Editing a minibinder against a Flavobacteriaceae thioesterase

The starting design is a 68-residue minibinder that lays its first strand alongside a strand of the target, a thioesterase from a Flavobacteriaceae bacterium, and rests its first helix on the neighbouring surface. All structures and binding changes here are computational predictions, not experimental observations.

Target sequence: MVEFQNKTKLRVRYGETDQMGIVHHSEYINYLEIARIEYLRIRGMSYQELENQGYGLPVVSIDIDYKKPAKYDDELTLFTSLIETGRCKLLFETVIKNKEGDLVCRAKVTLVCVKLNLFKPTALPDFLLSLIQ

Starting binder sequence: GFRMRVRLSPSMSPREAASLAAFLLRFMRRHGVSPETQREFREAVEEYRRALERGEPPELEFEFEVRN

Computed backbone of the complex, before any changes:
């Protein structure tokens, strides 16, 4: 059984790298954000729409396994899956590969659902669950 | 804040690992990770690099809290 996996492509820009052409660690955090935002968008829920409903998905942990650095002008593909849904939490896995198919990094990001007006953990709302199940 | 755990693969060259480690240290500094934790990470990266240069299969896994 093939689980749904979103693919997002991007090209590493000069400003994302050092003078050796190696991508900054902080840029990987940005790539992971792009990946999960696009995952939800393609499923019918932009972050803007979620916030309009009064909910947010702040990060509570990030695990990153760096395999091979990305470099300036690499074409990267972000393969993103939602691998676990808890009462209040979402666990995303993103695998990043370069154009040659090399594994650049593998990451797991845990988000918690909160009500924005209280900044307090809350159960994932049914309208979100219906889109991701 | 949130928890961050990073692992560096032995498939990196020592030079590539050093560059990534430098970025991780800069990230830690920007996000208020203590100087002691930064020093501990720097020492771990140096041992990782030396193991790679000796052809040994090193492992580096390091966990820290990101603060605002």
């Amino acid at each position: 059984m093939v689980e749904f996996q979103n693919k997002t492509k991007l090209r590493v820009r000069y400003g994302e790298t050092d003078q050796m052409g190696i991508v900054h660690h902080s840029e990987y955090i940005n790539y992971l954000e792009i990946a999960r935002i696009e995952y939800l968008r393609i499923r019918g829920m932009s972050y803007q729409e979620l916030e309009n409903q009064g909910y947010g998905l702040p990060v509570v942990s990030i695990d990153i396994d760096y395999k091979k650095p990305a470099k300036y002008d690499d074409e990267l593909t972000l393969f993103t899956s939602l691998i676990e849904t808890g009462r209040c939490k979402l666990l995303f896995e993103t695998v990043i590969k370069n154009k040659e198919g090399d594994l650049v990094c593998r990451a797991k990001v845990t988000l918690v659902c909160v009500k924005l007006n209280l900044f307090k953990p809350t159960a994932l709302p049914d309208f979100l669950l219906s889109l991701i199940q | 804040g949130f928890r961050m755990r990073v692992r560096l693969s032995p498939s990196m060259s020592p030079r590539e690992a050093a560059s990534l480690a430098a970025f991780l240290l800069r990230f830690m500094r920007r996000h208020g990770v203590s100087p002691e934790t930064q020093r501990e990470f720097r020492e771990a990266v140096e041992e990782y690099r030396r193991a790679l240069e000796r052809g040994e299969p090193p492992e580096l896994e390091f966990e820290f809290e990101v603060r605002n």

The binder's Arg3, Arg5, Arg7 and Ser9 form backbone hydrogen bonds along the target's Val60 to Tyr66. A binder loop then passes the target's Lys67 to Pro69, and the helix meets the target between Asp18 and Ser26. Every edit is made in the binder, and each candidate is built from and compared with the incumbent, the best design so far.

Suppose someone swaps Ser19 to His, in the helix. Would that be an upgrade for predicted binding?

Result: No, the prediction is more of a wash. Ser19 hydrogen-bonds to the target's Asp18. Histidine keeps that bond and also leans against the target's Met20, but the added contact brings no evident benefit. The starting design remains the incumbent.

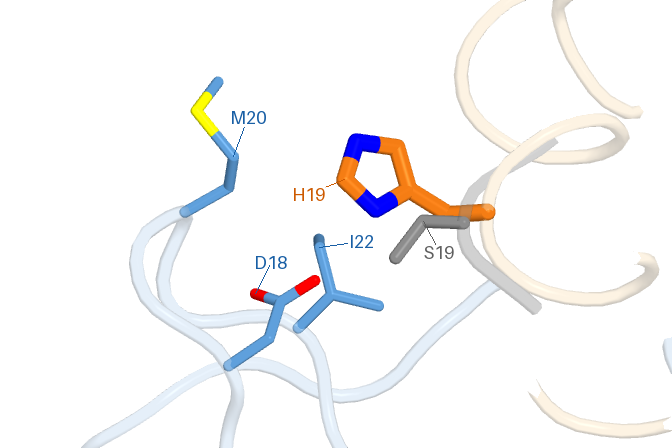
Ser19 to His near the target's Asp18, Met20 and Ile22, with the old side chain gray, the new one orange and target residues blue. Here and below, any dashes link polar atoms that lie close in one sampled model; only those that persist from model to model count as bonds in the text.

Judge the variant with Phe23 to Tyr, one helical turn further along: does modelled binding drop?

Result: No, predicted binding holds steady. Phe23 lies against the target's Asp18, Ile22, Val23 and His24. Tyrosine adds a hydrogen bond to Asp18 but gives up Ile22 and Val23, while the binder's Phe27 reaches the target's Ile29. The gains and losses may cancel, and the edit is not kept.

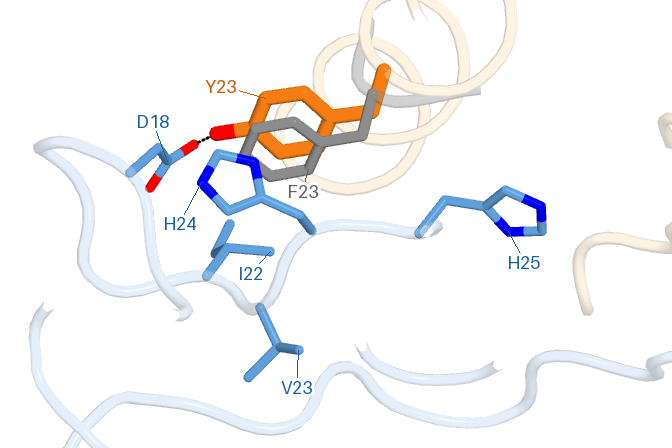
Phe23 to Tyr beside the target's Asp18, Ile22, Val23, His24 and His25.

Which direction does computed affinity move with Met12 to Glu in the loop and Arg26 to Asn in the helix?

Result: Downward, in the prediction. No reliable bound arrangement emerges, so there are no new contacts to inspect. Met12 covers the target's Tyr66 through Pro69, whereas Arg26 only grazes the target's His24. Putting a charge in place of that hydrophobic cover is a plausible cause, but the edits cannot be separated. Both are dropped.

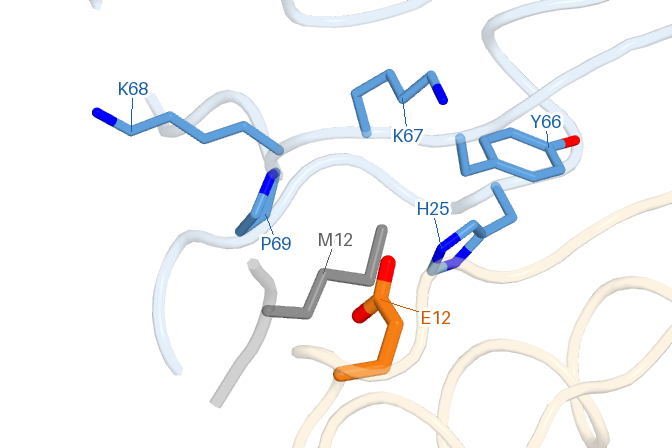
Met12 to Glu, with the target's Tyr66, Lys67, Lys68 and Pro69.

Do Arg3 to Phe in the strand and Leu24 to His in the helix reduce the binder's modelled affinity?

Result: Yes, predicted affinity falls sharply, and the binder cannot be placed with confidence. In the incumbent, Arg3 pairs through its backbone with the target's Val60 and Ile62, and Leu24 rests on the target's His25. Phenylalanine could in principle keep the backbone bonds, while histidine makes a hydrophobic contact more polar. Either edit could be responsible, and neither is kept.

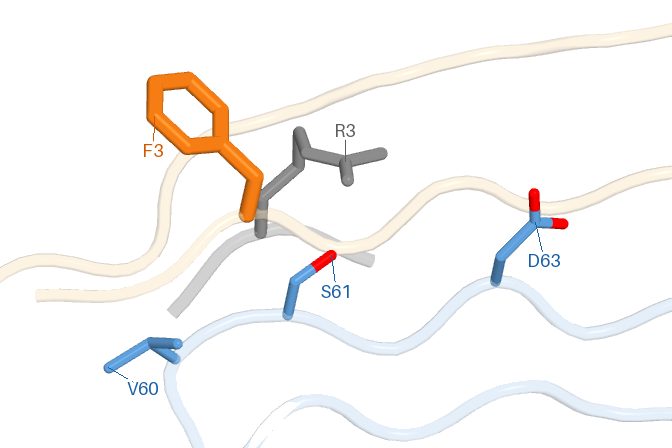
Arg3 to Phe near the target's Val60, Ser61 and Asp63.

Is the variant with Arg5 to Tyr in the strand plus Phe27 to Ser in the helix expected to bind less well than the incumbent?

Result: Yes, much weaker binding is predicted, and the binder's placement is uncertain. Tyrosine cannot reproduce Arg5's salt bridge with the target's Asp63, and serine is too small to cover the target's His25 and Ser26 as Phe27 does. Both losses could matter, and the incumbent stands.

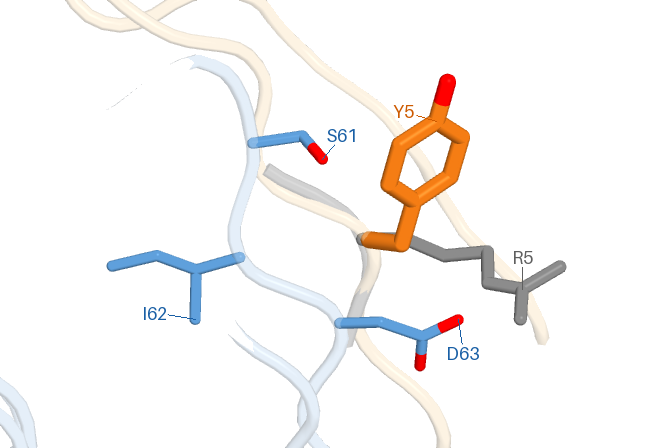
Arg5 to Tyr beside the target's Ser61, Ile62 and Asp63.

Suppose the helix takes Phe23 to Ser. Would that be an upgrade?

Result: Yes, a large predicted upgrade. Serine gives up the ring's contacts with the target's Asp18, Ile22 and Val23, keeps touching His24, and hydrogen-bonds to the backbone of His25. Elsewhere, the binder's Arg3 gains a hydrogen bond to the target's Ser61, and its Met4 reaches the target's His25.

One inference is that an aromatic ring, whether phenylalanine or tyrosine, crowds this spot, while a small hydroxyl side chain lets the binder settle and reach a backbone partner. The Ser23 design becomes the incumbent.

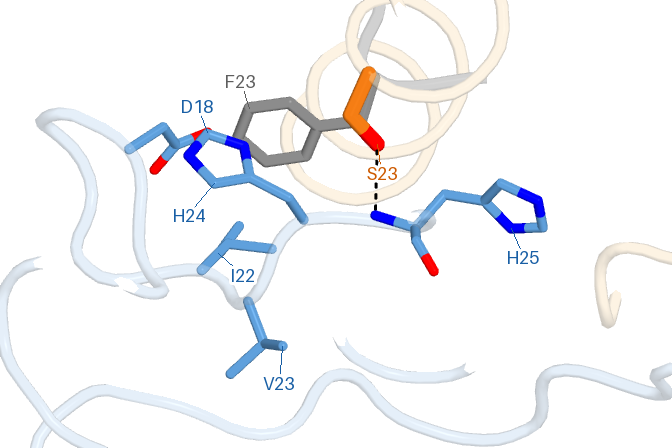
Phe23 to Ser beside the target's Asp18, Ile22, Val23, His24 and His25.

Judge the variant combining Arg3 to His in the strand with Ser23 to Asn in the helix: does computed binding drop?

Result: Yes, predicted binding drops steeply. His3 preserves the backbone pairing but lacks the hydrogen bond to the target's Ser61 and the salt bridge to its Asp63 that Arg3 makes in this incumbent. Asn23 bonds to the target's His24 instead of the His25 backbone, and the binder's Glu16 and Ser19 leave the target's Ile22. With both strand and helix disturbed, the blame cannot be divided. Neither edit is kept.

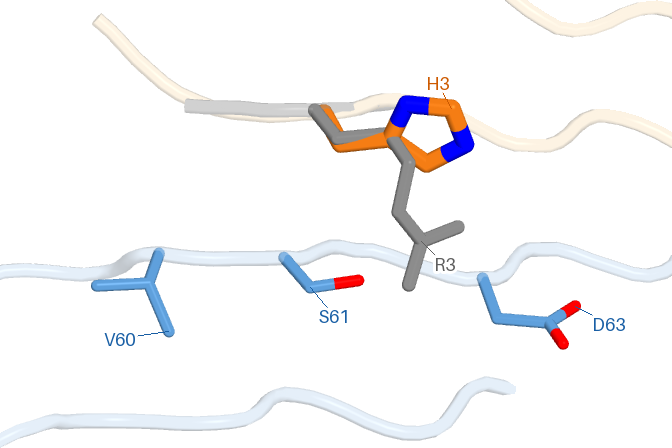
Arg3 to His near the target's Val60, Ser61 and Asp63.

Which way does predicted affinity move with Phe27 to Pro, in the helix?

Result: Far downward, according to the model. Proline still touches the target's His25 but loses Ser26. The binder's Ser19 also leaves the target's Ile22, and its Arg26 loses a hydrogen bond to the target's His24. Proline offers less surface and has no backbone NH to support a helix, so both lost packing and distortion may contribute. Phe27 stays.

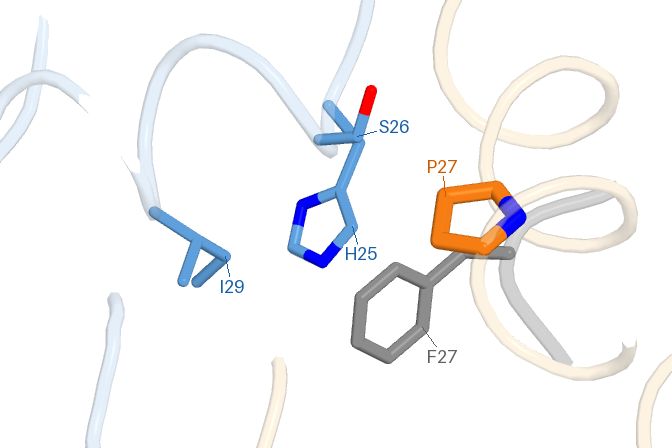
Phe27 to Pro near the target's His25, Ser26 and Ile29.

Do Ser11 to Glu in the loop and Leu24 to His in the helix reduce predicted affinity?

Result: Yes, computed affinity decreases greatly. Ser11 hydrogen-bonds to the backbone of the target's Lys67, whereas glutamate hardly reaches that residue despite their opposite charges. His24 on the binder keeps contact with the target's His25 and adds a hydrogen bond, while the binder's Arg7 switches its salt bridge from the target's Asp65 to Asp63.

Both candidates carrying Leu24 to His fare badly, which casts suspicion on that edit, though neither isolates it. The incumbent is unchanged.

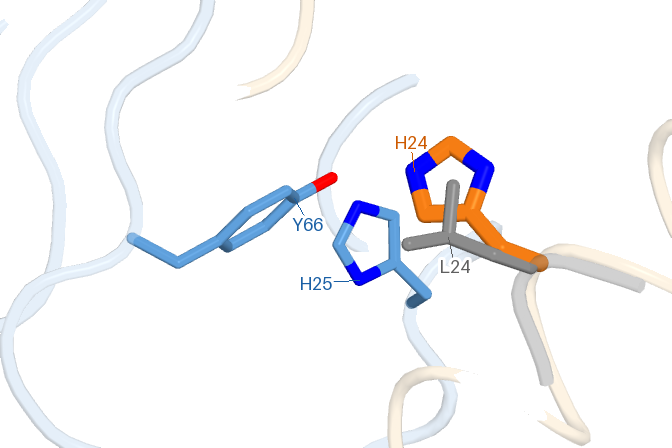
Leu24 to His, with the target's His25 and Tyr66.

Is poorer binding expected from Met4 to Ser in the strand together with Glu16 to Gln in the helix?

Result: Yes, weaker binding is predicted. Met4 lies against the target's His25, Ile29 and Ile62, and serine replaces this with a hydrogen bond to the Ile62 backbone. Gln16 still touches the target's Pro69 but loses Ile22 and, being neutral, the salt bridge to Lys71. The cost could come from either position, and both edits are discarded.

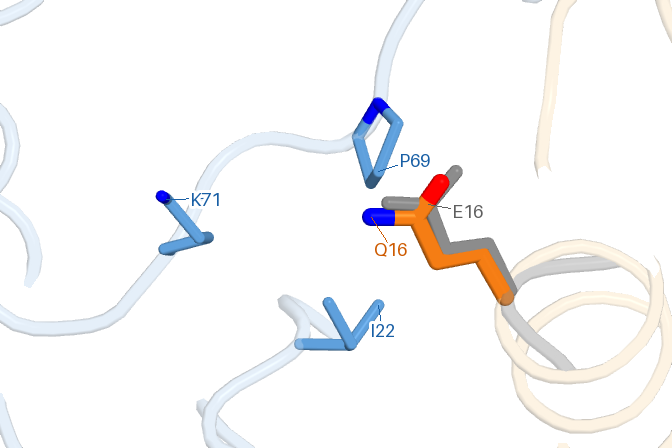
Glu16 to Gln near the target's Ile22, Pro69 and Lys71.

Suppose someone makes Phe2 to Lys in the strand and Glu16 to Lys in the helix. Would modelled binding improve?

Result: No, this is a large predicted downgrade, with no dependable model of the complex. Phe2 sits on the target's hydrophobic Val59, Val60 and Ile62, a poor setting for a charge. Lysine at position 16 could turn attraction to the target's Lys71 into repulsion. Both explanations are reasonable but untested separately, and the incumbent stays.

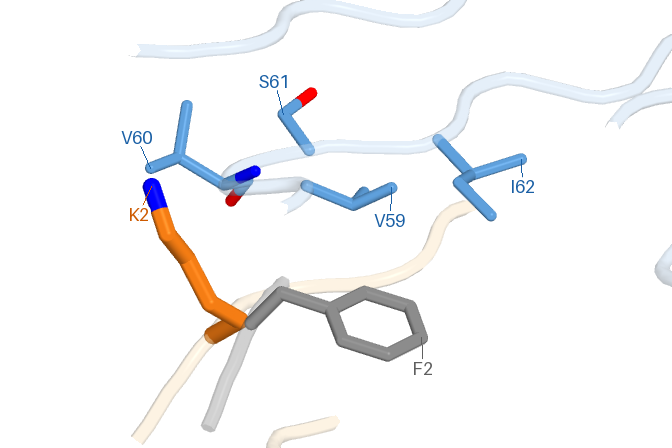
Phe2 to Lys, laid onto the earlier design's pose, near the target's Val59, Val60, Ser61 and Ile62.

Judge the strand edit Met4 to Glu: does predicted binding drop?

Result: No, it holds steady in the model. Glutamate trades methionine's packing against the target's His25, Ile29 and Ile62 for a hydrogen bond to His25, and the binder's Phe27 picks up the contact with Ile29. These gains may offset the loss, suggesting that position 4 need not be hydrophobic. The incumbent keeps Met4.

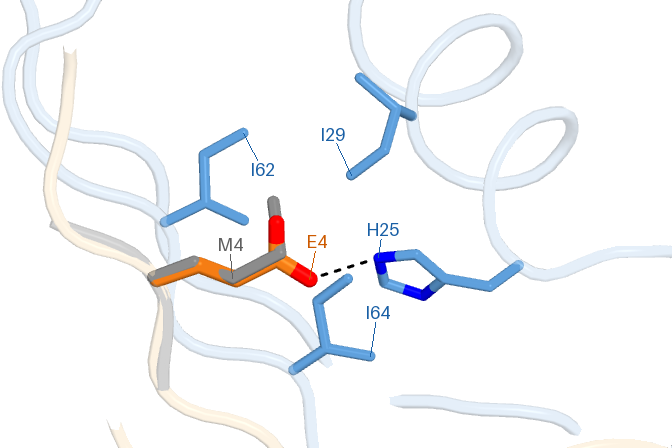
Met4 to Glu among the target's His25, Ile29, Ile62 and Ile64.

Which direction does computed affinity move with Ser23 to Thr, in the helix?

Result: Nowhere much; predicted affinity stays put. Threonine keeps both the contact with the target's His24 and the hydrogen bond to its His25 backbone. The binder loses some contacts with the target's Ser61 and Ile22 at no evident cost. This supports the idea that a small hydroxyl side chain suits the position. Ser23 is retained.

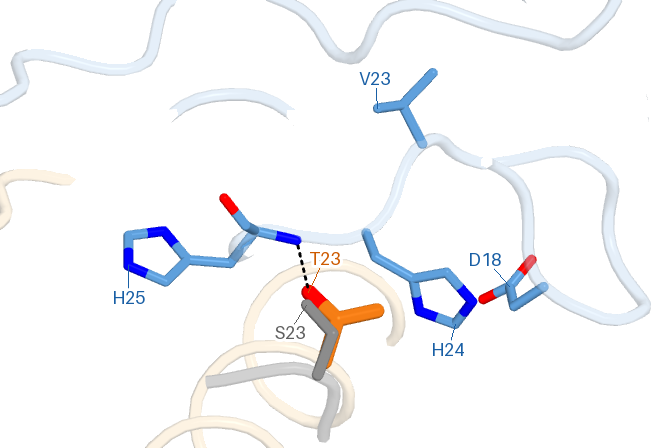
Ser23 to Thr beside the target's Asp18, Val23, His24 and His25.

Does Arg5 to Asp, in the strand, reduce predicted affinity?

Result: Yes, modelled affinity decreases. The backbone bonds to the target's Ile62 and Ile64 survive, but the salt bridge with its Asp63 gives way to two negative charges close together. The binder's Arg3 also loses its bond to the target's Ser61. Since the pairing is intact, the charge reversal is the likely cause. Arg5 stays.

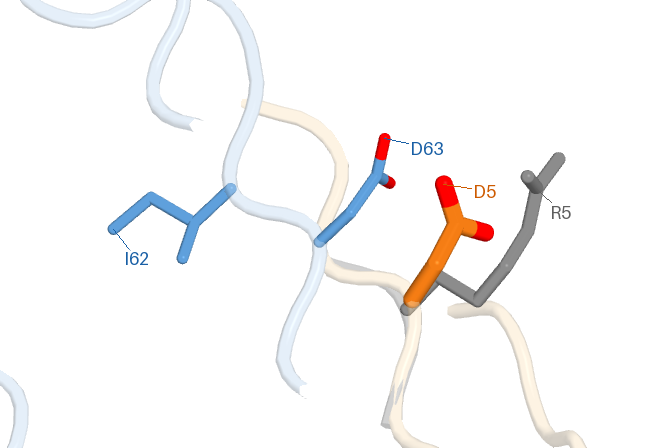
Arg5 to Asp beside the target's Ile62 and Asp63.

Is the loop variant Met12 to Trp expected to bind less well than the incumbent?

Result: No, comparable binding is predicted. In this incumbent Met12 touches the target's Tyr66 and Lys67. Trp12 extends the contact to Lys68 and Pro69 and hydrogen-bonds to the target's backbone. However, the binder's Leu8 leaves the target's Tyr66 and its Phe27 leaves the target's Ser26, so fitting the large ring may cost as much as it earns. The edit is not kept.

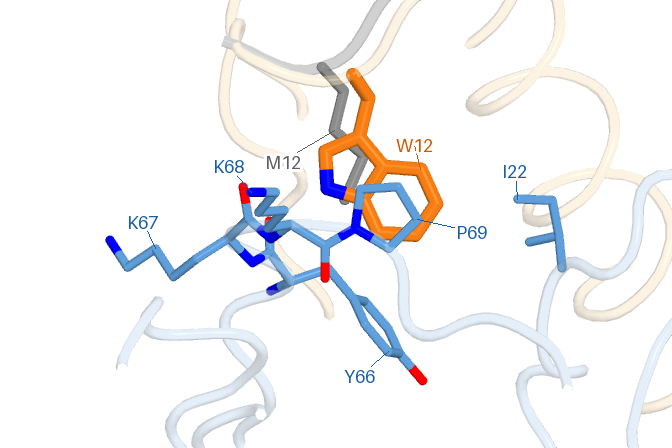
Met12 to Trp near the target's Tyr66, Lys67, Lys68 and Pro69.

Suppose someone combines Met4 to Glu in the strand with Met12 to Leu in the loop. Would that be an upgrade?

Result: Yes, a predicted upgrade. Glu4 again hydrogen-bonds to the target's His25 as the binder's Phe27 reaches the target's Ile29. Leu12 keeps the target's Tyr66 and Lys67 and adds Lys68. The gain comes despite the loss of Arg3's bond to the target's Ser61 and Glu16's salt bridge to its Lys71.

Because Met4 to Glu alone makes little difference, the benefit probably comes from leucine or from the combination; leucine is not tested alone. Both edits are carried forward.

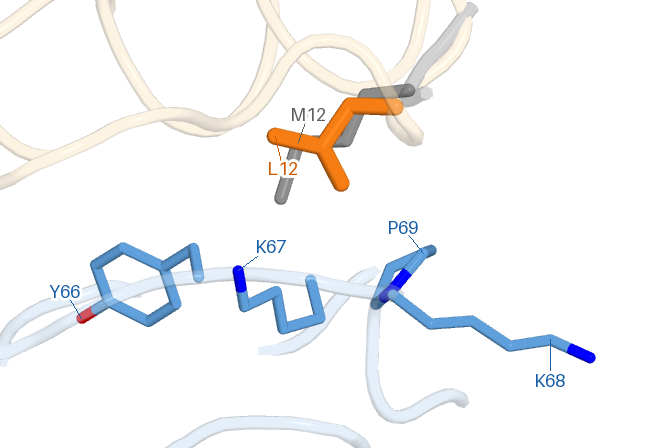
Met12 to Leu beside the target's Tyr66, Lys67, Lys68 and Pro69.

The best design overall carries Met4 to Glu, Met12 to Leu and Phe23 to Ser. It is predicted to bind far better than the start, with a confidently modelled interface.

Final binder sequence: GFRERVRLSPSLSPREAASLAASLLRFMRRHGVSPETQREFREAVEEYRRALERGEPPELEFEFEVRN

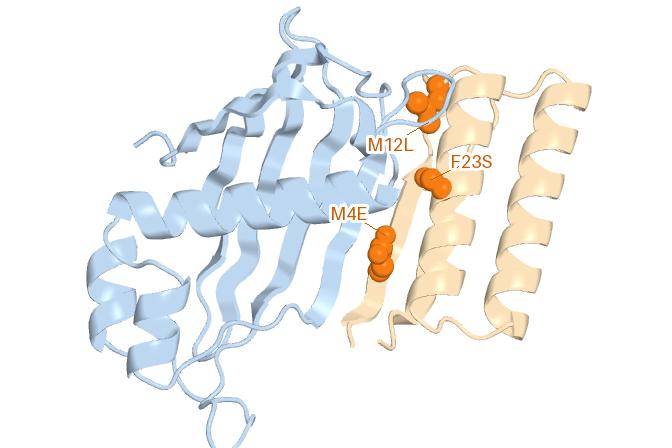
The whole final complex, with the target pale blue, the binder pale orange and the side chains that differ from the start as orange spheres.

For this target, the predictions favor a binder strand paired along the target's Val60 to Tyr66. The binder's Phe2 covers the hydrophobic patch at one end, and its Arg5 and Arg7 face the target's acidic Asp63 and Asp65. Position 4 accepts methionine or a glutamate that reaches the target's His25. In the loop, they favor a hydrophobic residue at position 12, with leucine in the best design, alongside Ser11 bonded to the target's backbone.

In the helix, the clearest predicted preference is serine or threonine at position 23, within reach of the target's His25 backbone, with hydrophobic Leu24 and Phe27 resting on that same histidine. The predictions argue against an aromatic ring at 23, an acid at 5 and proline at 27. Replacing Phe2, Arg3, Ser11, Glu16 or Leu24 also looks risky, although that evidence comes only from paired edits.